Q: The target is the copper chaperone PCu(A)C from Hyphomicrobiales.

Target sequence: MLSRITALIVLGLVTTASAHELAKGPNGGPLVDVAGRHVEMVAKGTELVLYLTDAVDKPLASAGTKAARAIVQDAGKTTTVALSPVEPNKLVGMLAQPLGVGARIVISATLADGQALQARFTNN

Starting minibinder: DNGGYVDIKSEDDVLKFFINNLDELDKFVKKRTKDYSFKRVKYLVKKFLKKKGVKMSEKNVKFLVSFFINWQQQQ

This is the structural model for those sequences.
């Protein structure tokens, strides 16, 4: 009896939670907050772009970023995608194929100031 | 002769391990602690690696732990 009423209330909360799960950046991709920095991932075809901004949404320079890569888990395969800095605030790489729904992406890079940039995404 | 363990040497392979085991690792840590200090998480990550039959250098363990902690705070 009680669990059926609880399930109905949870359905209403799920609708609200869905609105909170998709933080979108100014370029239309998912945006995450990583150690006071923001990373937005945009994948179009085989082009993968990461946009970097600081804690106050100003562009964060990508120049001098080192060891930048994406690790992509998609369709049961896990691959490394090299990322190159593109000014003012992008890291860009080429995927072997367009991202599938449910693909998981892990970003690792060392910024010019020596700080780690580490982010995760799921492609929905 | 690896003694039945998979030796993970590169950071890229550490991240591949991470992404492939992320849900299990997250669950393993959450069940065992609310203290996400580096020392406590490192201890648990080492237990997880042993459970998975995986070896890593101390440098790579620290890389994985730092990545996991920083990533956990992602909002």
């Amino acid at each position: 009896m009680l669990s059926r009423i609880t399930a109905l209330i949870v359905l209403g909360l799920v609708t609200t939670a869905s609105a909170h799960e998709l933080a979108k950046g100014p370029n239309g991709g998912p945006l995450v907050d990583v150690a006071g920095r923001h990373v937005e991932m945009v994948a179009k075809g085989t082009e993968l772009v990461l946009y970097l901004t600081d804690a106050v949404d100003k562009p964060l320079a990508s120049a001098g970023t080192k060891a930048a890569r994406a690790i992509v888990q998609d369709a049961g395969k896990t691959t490394t995608v090299a990322l190159s800095p593109v000014e003012p605030n992008k890291l860009v790489g080429m995927l072997a194929q367009p991202l599938g729904v449910g693909a998981r992406i892990v970003i690792s890079a060392t910024l010019a100031d020596g700080q780690a940039l580490q982010a995760r995404f799921t492609n929905n | 002769d690896n003694g039945g363990y998979v030796d993970i040497k590169s950071e890229d392979d550490v991240l591949k391990f991470f992404i492939n085991n992320l849900d299990e690792l997250d669950k393993f840590v959450k069940k065992r602690t609310k203290d996400y200090s580096f020392k406590r998480v490192k201890y648990l990550v080492k237990k997880f690696l042993k459970k998975k039959g995986v070896k890593m250098s101390e440098k790579n363990v620290k890389f994985l732990v730092s990545f996991f902690i920083n990533w956990q705070q992602q909002q």

A: Every structure and binding outcome here is a prediction, with no experimental measurement behind it.

Q: The binder's W71, in helix 3, rests against target R120. Does W71→F weaken or strengthen the predicted association?

A: It strengthens it, and the edit is kept. F71 still lies against R120, so the smaller ring may simply fit there more comfortably.

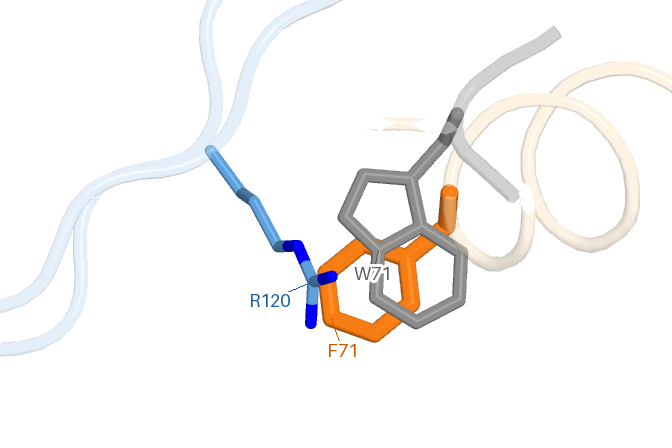
W71→F beside target R120, with the old side chain gray, the new one orange and target residues blue. Here and below, any dashes link polar atoms that lie close in one sampled model; the text counts only contacts that most of the models share.

Q: In binder helix 1, I19 nestles among target I71, Q73, R104, I105 and V106. Is I19→A harmful or helpful?

A: Harmful, the prediction suggests. A19 makes only a backbone hydrogen bond to Q73. Binder K16 now reaches target I71, but that probably cannot replace the lost hydrophobic packing.

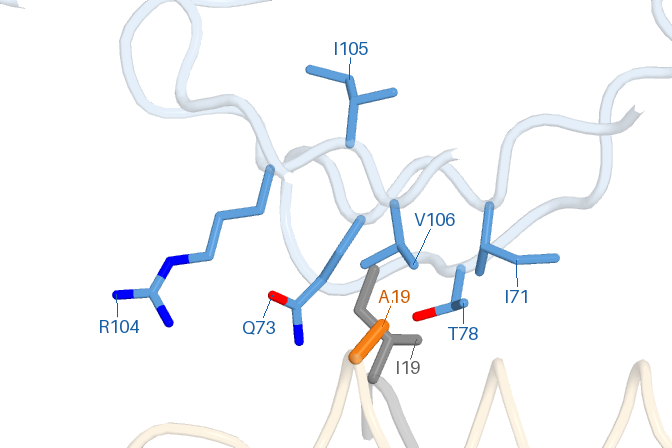
I19→A among target I71, Q73, R104, I105 and V106.

Q: Binder L15, also in helix 1, touches target I71. Does L15→Y bring stronger predicted binding than the best design so far?

A: No, modelled binding weakens greatly. The variant cannot be placed on the target with confidence, so a tyrosine too bulky for the site is only a guess.

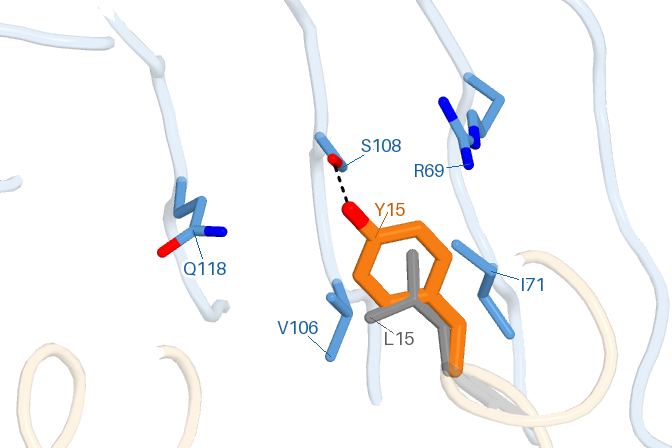
L15→Y near target R69, I71, V106 and S108.

Q: Would I19→L, at the isoleucine lying against target I71, Q73 and R104 through V106, be expected to make a weaker binder?

A: Yes, a weaker one is predicted. Leucine keeps I71, Q73 and V106 but loses R104 and I105, and extra packing by binder D12 and L15 does not compensate. Side-chain shape seems to matter here.

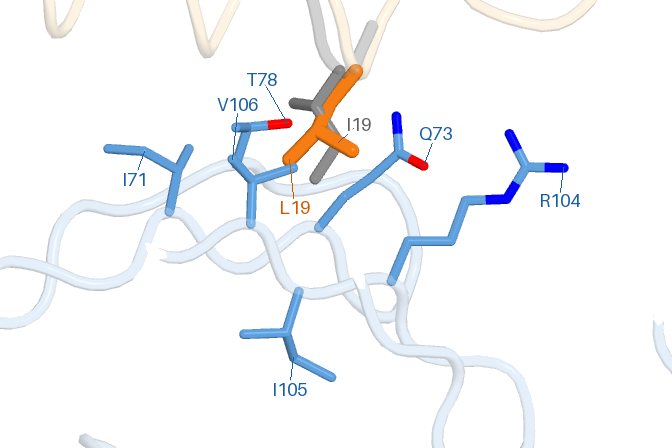
I19→L among target I71, Q73, R104, I105 and V106.

Q: G3 sits in a binder loop with no lasting target contact. What is your estimate: does G3→D strengthen, weaken or preserve binding?

A: It preserves it, by this estimate. Aspartate finds no steady partner either, which probably explains the tie. The design keeps glycine.

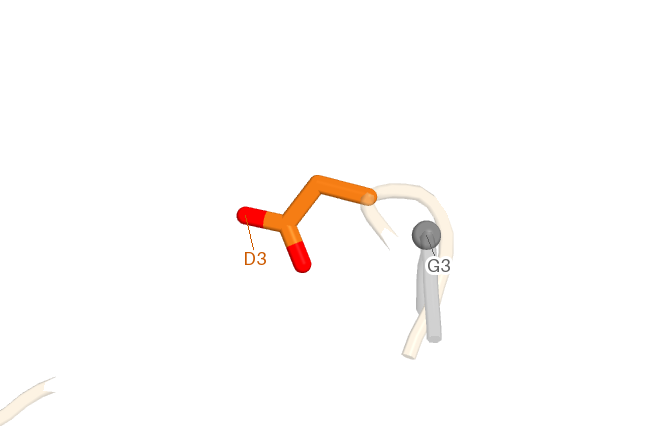
G3→D, with no target residue close enough to be drawn.

Q: E11, in binder helix 1, forms a salt bridge with target R69. Does E11→W weaken or strengthen the modelled association?

A: It weakens it sharply. W11 hydrogen-bonds to target S108 and binder L15 meets R69, but the salt bridge is gone. A large ring is probably a poor substitute for a polar partner to that arginine.

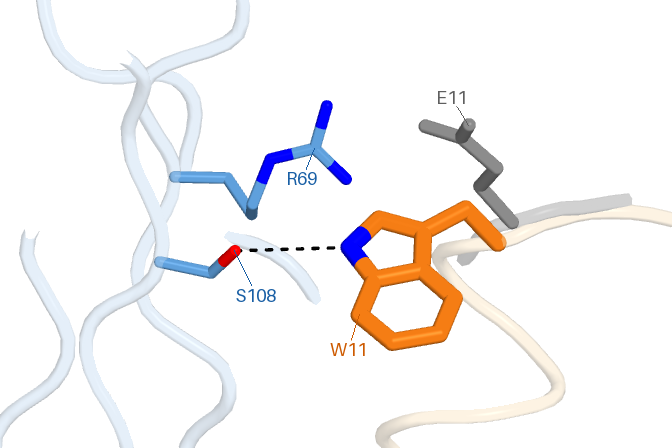
E11→W beside target R69 and S108.

Q: L22, further along binder helix 1, only grazes target R104. Is L22→M harmful or helpful?

A: Helpful, according to the prediction, and M22 joins F71 in the best design so far. Methionine settles against R104, plausibly because its longer, flexible chain can follow the arginine's hydrocarbon stem.

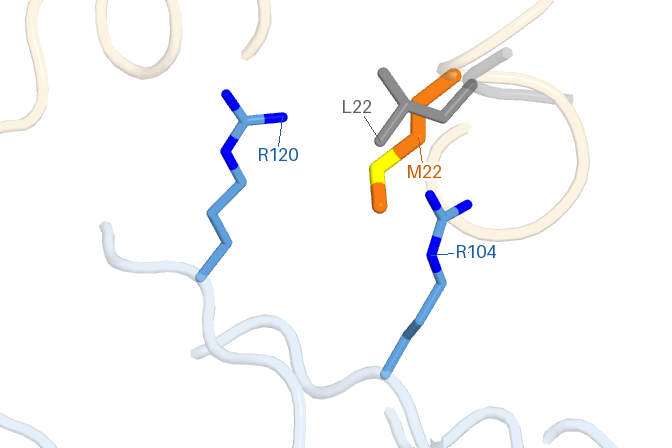
L22→M beside target R104 and R120.

Q: F63, in binder helix 3, brushes target R69, S108 and Q118. Does F63→Q improve on the predicted binding of the best design so far?

A: No, computed binding weakens. Q63 has no stable contact, and binder F67 loses its packing against target V106 and S108. In this design, the ring at 63 may help position F67.

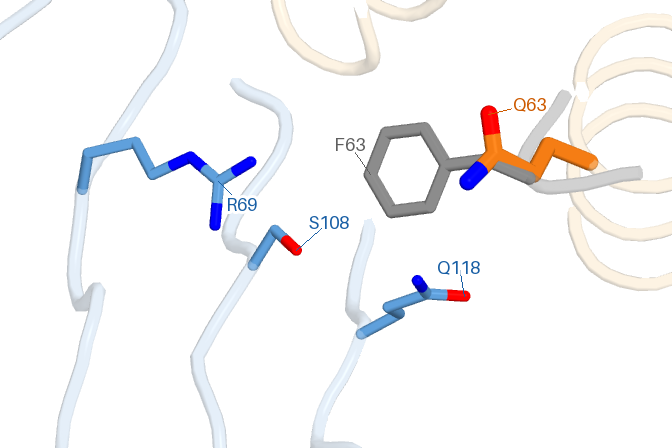
F63→Q near target R69, S108 and Q118.

Q: Returning to binder E11 and its salt bridge with target R69, is E11→S predicted to make a weaker binder?

A: Not weaker, just about equivalent in the model, so E11 stays. Serine hydrogen-bonds to R69, which suggests that a small polar partner can replace the charge where tryptophan cannot.

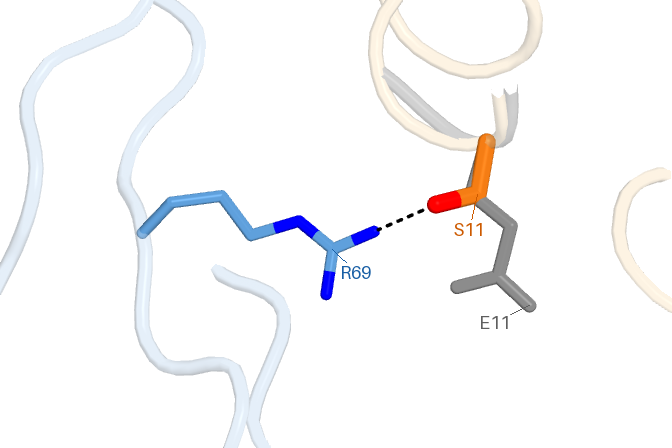
E11→S beside target R69.

Q: With M22 in place, binder I19 still touches target I71, Q73 and R104 through V106. Would you estimate that I19→A now strengthens, weakens or preserves binding?

A: It weakens it, by this estimate. Again only a backbone hydrogen bond to Q73 remains. Binder L15 and K16 gain contacts, but alanine seems too short to cover the patch.

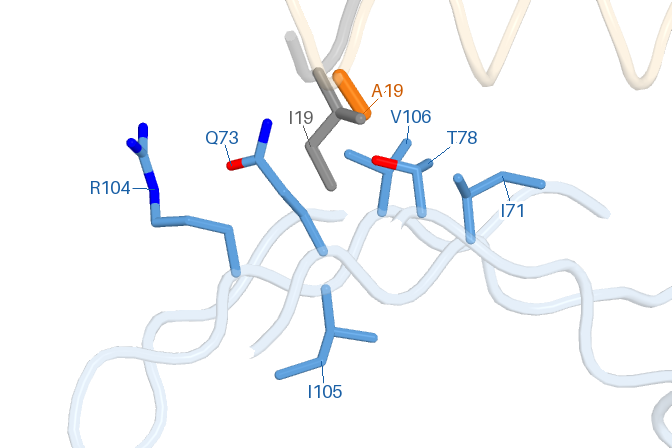
I19→A in the M22 design, among target I71, Q73, R104, I105 and V106.

Q: D12, in binder helix 1, also pairs its charge with target R69. Does D12→W weaken or strengthen the predicted association?

A: It weakens it. Tryptophan spreads over target R69, I71, T80 and V81, and binder L15 and K16 add packing. The lost salt bridge may be worth more than all that added surface.

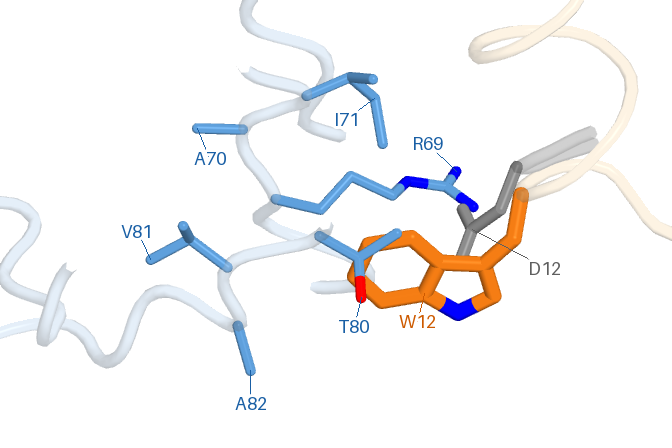
D12→W near target R69, I71, T80 and V81.

Q: Is I19→L harmful or helpful in the M22 design, where the isoleucine spans target I71, Q73 and R104 through V106?

A: Very harmful, in the prediction. Leucine again holds I71, Q73 and V106 while losing R104 and I105. Branching farther from the backbone seems to fit poorly, though the contacts do not explain the larger penalty this time.

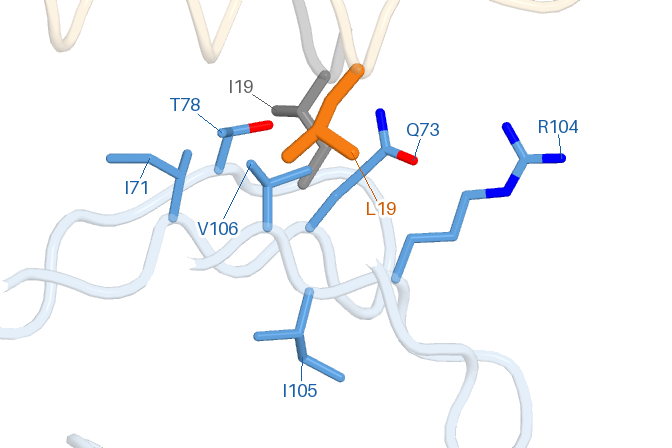
I19→L in the M22 design, among target I71, Q73, R104, I105 and V106.

Q: Binder F71 now lies against target V106, Q118, A119 and R120. Does F71→T bring stronger predicted binding than the best design so far?

A: Yes, much stronger binding is predicted, and T71 is carried forward. It gives up V106, keeps the others and adds a hydrogen bond to R120. That arginine also gains packing from binder F18 and a salt bridge from binder D26. Elsewhere, binder I19 reaches target V72, while binder Q74 leaves target V34. The small polar side chain probably lets R120 settle among several partners.

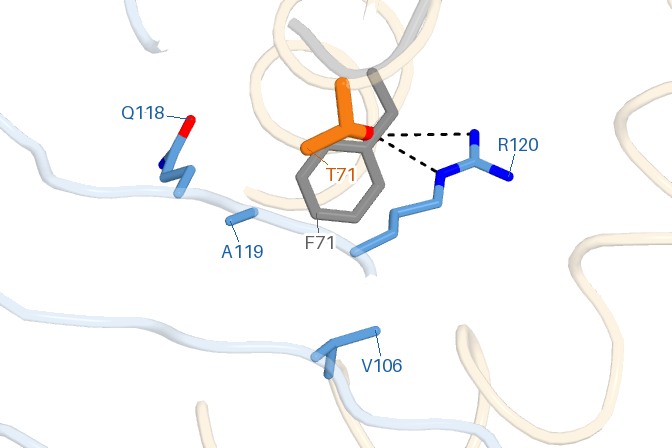
F71→T beside target V106, Q118, A119 and R120.

Q: K16, in binder helix 1, leans on target T78. Is K16→Y expected to make a weaker binder?

A: No, it is modelled as roughly equivalent, and K16 stays. Tyrosine touches target I71, T78 and T79 and hydrogen-bonds to T80, including its backbone. The contacts do not explain why this step gains nothing.

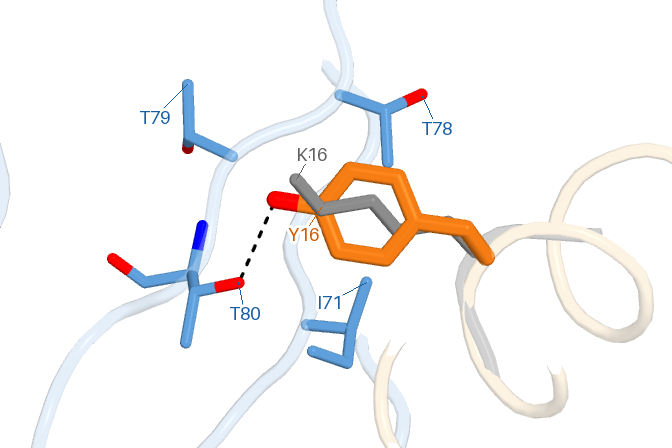
K16→Y beside target I71, T78, T79 and T80.

Q: Binder L15 still rests on target I71. What is your estimate for L15→D: stronger, weaker or unchanged binding?

A: Far weaker, by this estimate. D15 touches I71 and forms a salt bridge with target R69, but binder D12 loses its own bridge and hydrogen-bonds to target T80 instead. Binder F18 and F67 also lose some packing. The new charge likely competes for R69 while suiting the nonpolar I71 poorly.

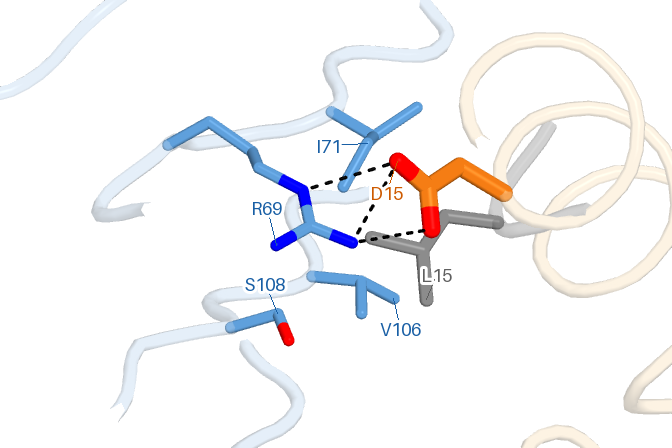
L15→D near target R69, I71, V106 and S108.

Q: Binder I19 now covers target I71 through Q73 and R104 through V106. Does I19→V weaken or strengthen the predicted association?

A: It does neither, so I19 stays. Valine keeps Q73, R104 and V106, while binder K16 picks up target I71. Like isoleucine, valine branches next to the backbone, which may be what alanine and leucine lack.

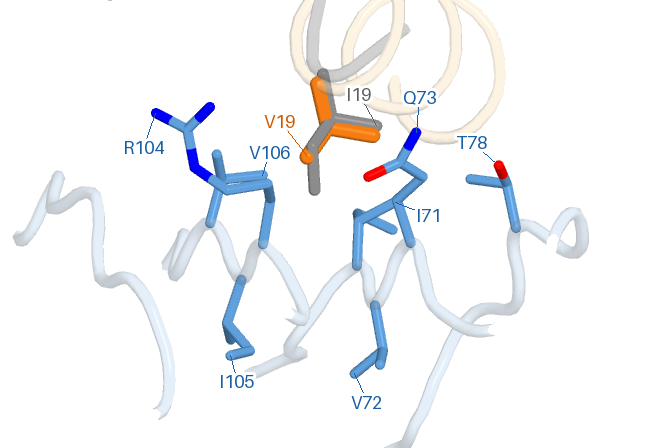
I19→V among target I71, V72, Q73, R104, I105 and V106.

Q: Binder F63 now just skims target S108 and Q118. Is F63→N harmful or helpful?

A: Neither, the prediction suggests, and F63 is retained. N63 makes no lasting contact, yet binder F67 keeps its packing, as it does not with Q63. That difference could come from the side chain or from T71 now being present.

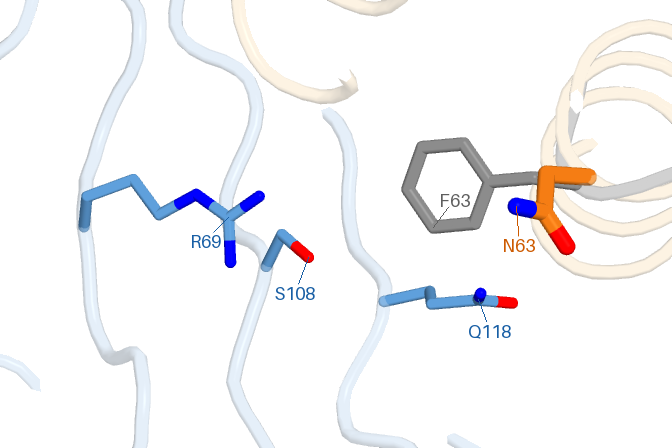
F63→N near target R69, S108 and Q118.

Q: Which design is best overall?

A: The one carrying L22→M/W71→T, with position 71 reached by way of phenylalanine. It is predicted to bind far better than the start, with a confidently modelled interface.

Its sequence: DNGGYVDIKSEDDVLKFFINNMDELDKFVKKRTKDYSFKRVKYLVKKFLKKKGVKMSEKNVKFLVSFFINTQQQQ

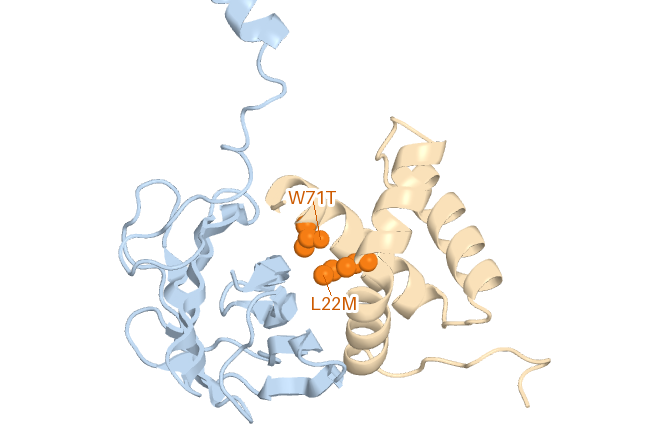
The final complex, with the target pale blue, the binder pale orange and the changed side chains, M22 and T71, as orange spheres.

Q: What does this target want from a binder?

A: The predictions favor two helices laid across the target's strands, with a hydrophobic center and polar partners around it. In the center, binder L15, F18, I19 and F67 cover the patch around target I71 and V106. Position 19 does best with isoleucine or valine, and position 15 with leucine.

Around that patch, the target's arginines want partners. R69 takes an acid at binder position 12 and glutamate or serine at 11. R104 takes binder D23 and the flexible M22. R120 favors threonine over an aromatic ring at binder position 71, with support from binder F18 and D26. Binder N20, N70 and Q74 add hydrogen bonds, though no step tests them.

The predictions argue against alanine or leucine at binder position 19, tyrosine or aspartate at 15, and tryptophan at 11 or 12. They also suggest caution with edits at 63 that disturb binder F67. Throughout, they favor matching shape and polarity over simply adding contacts.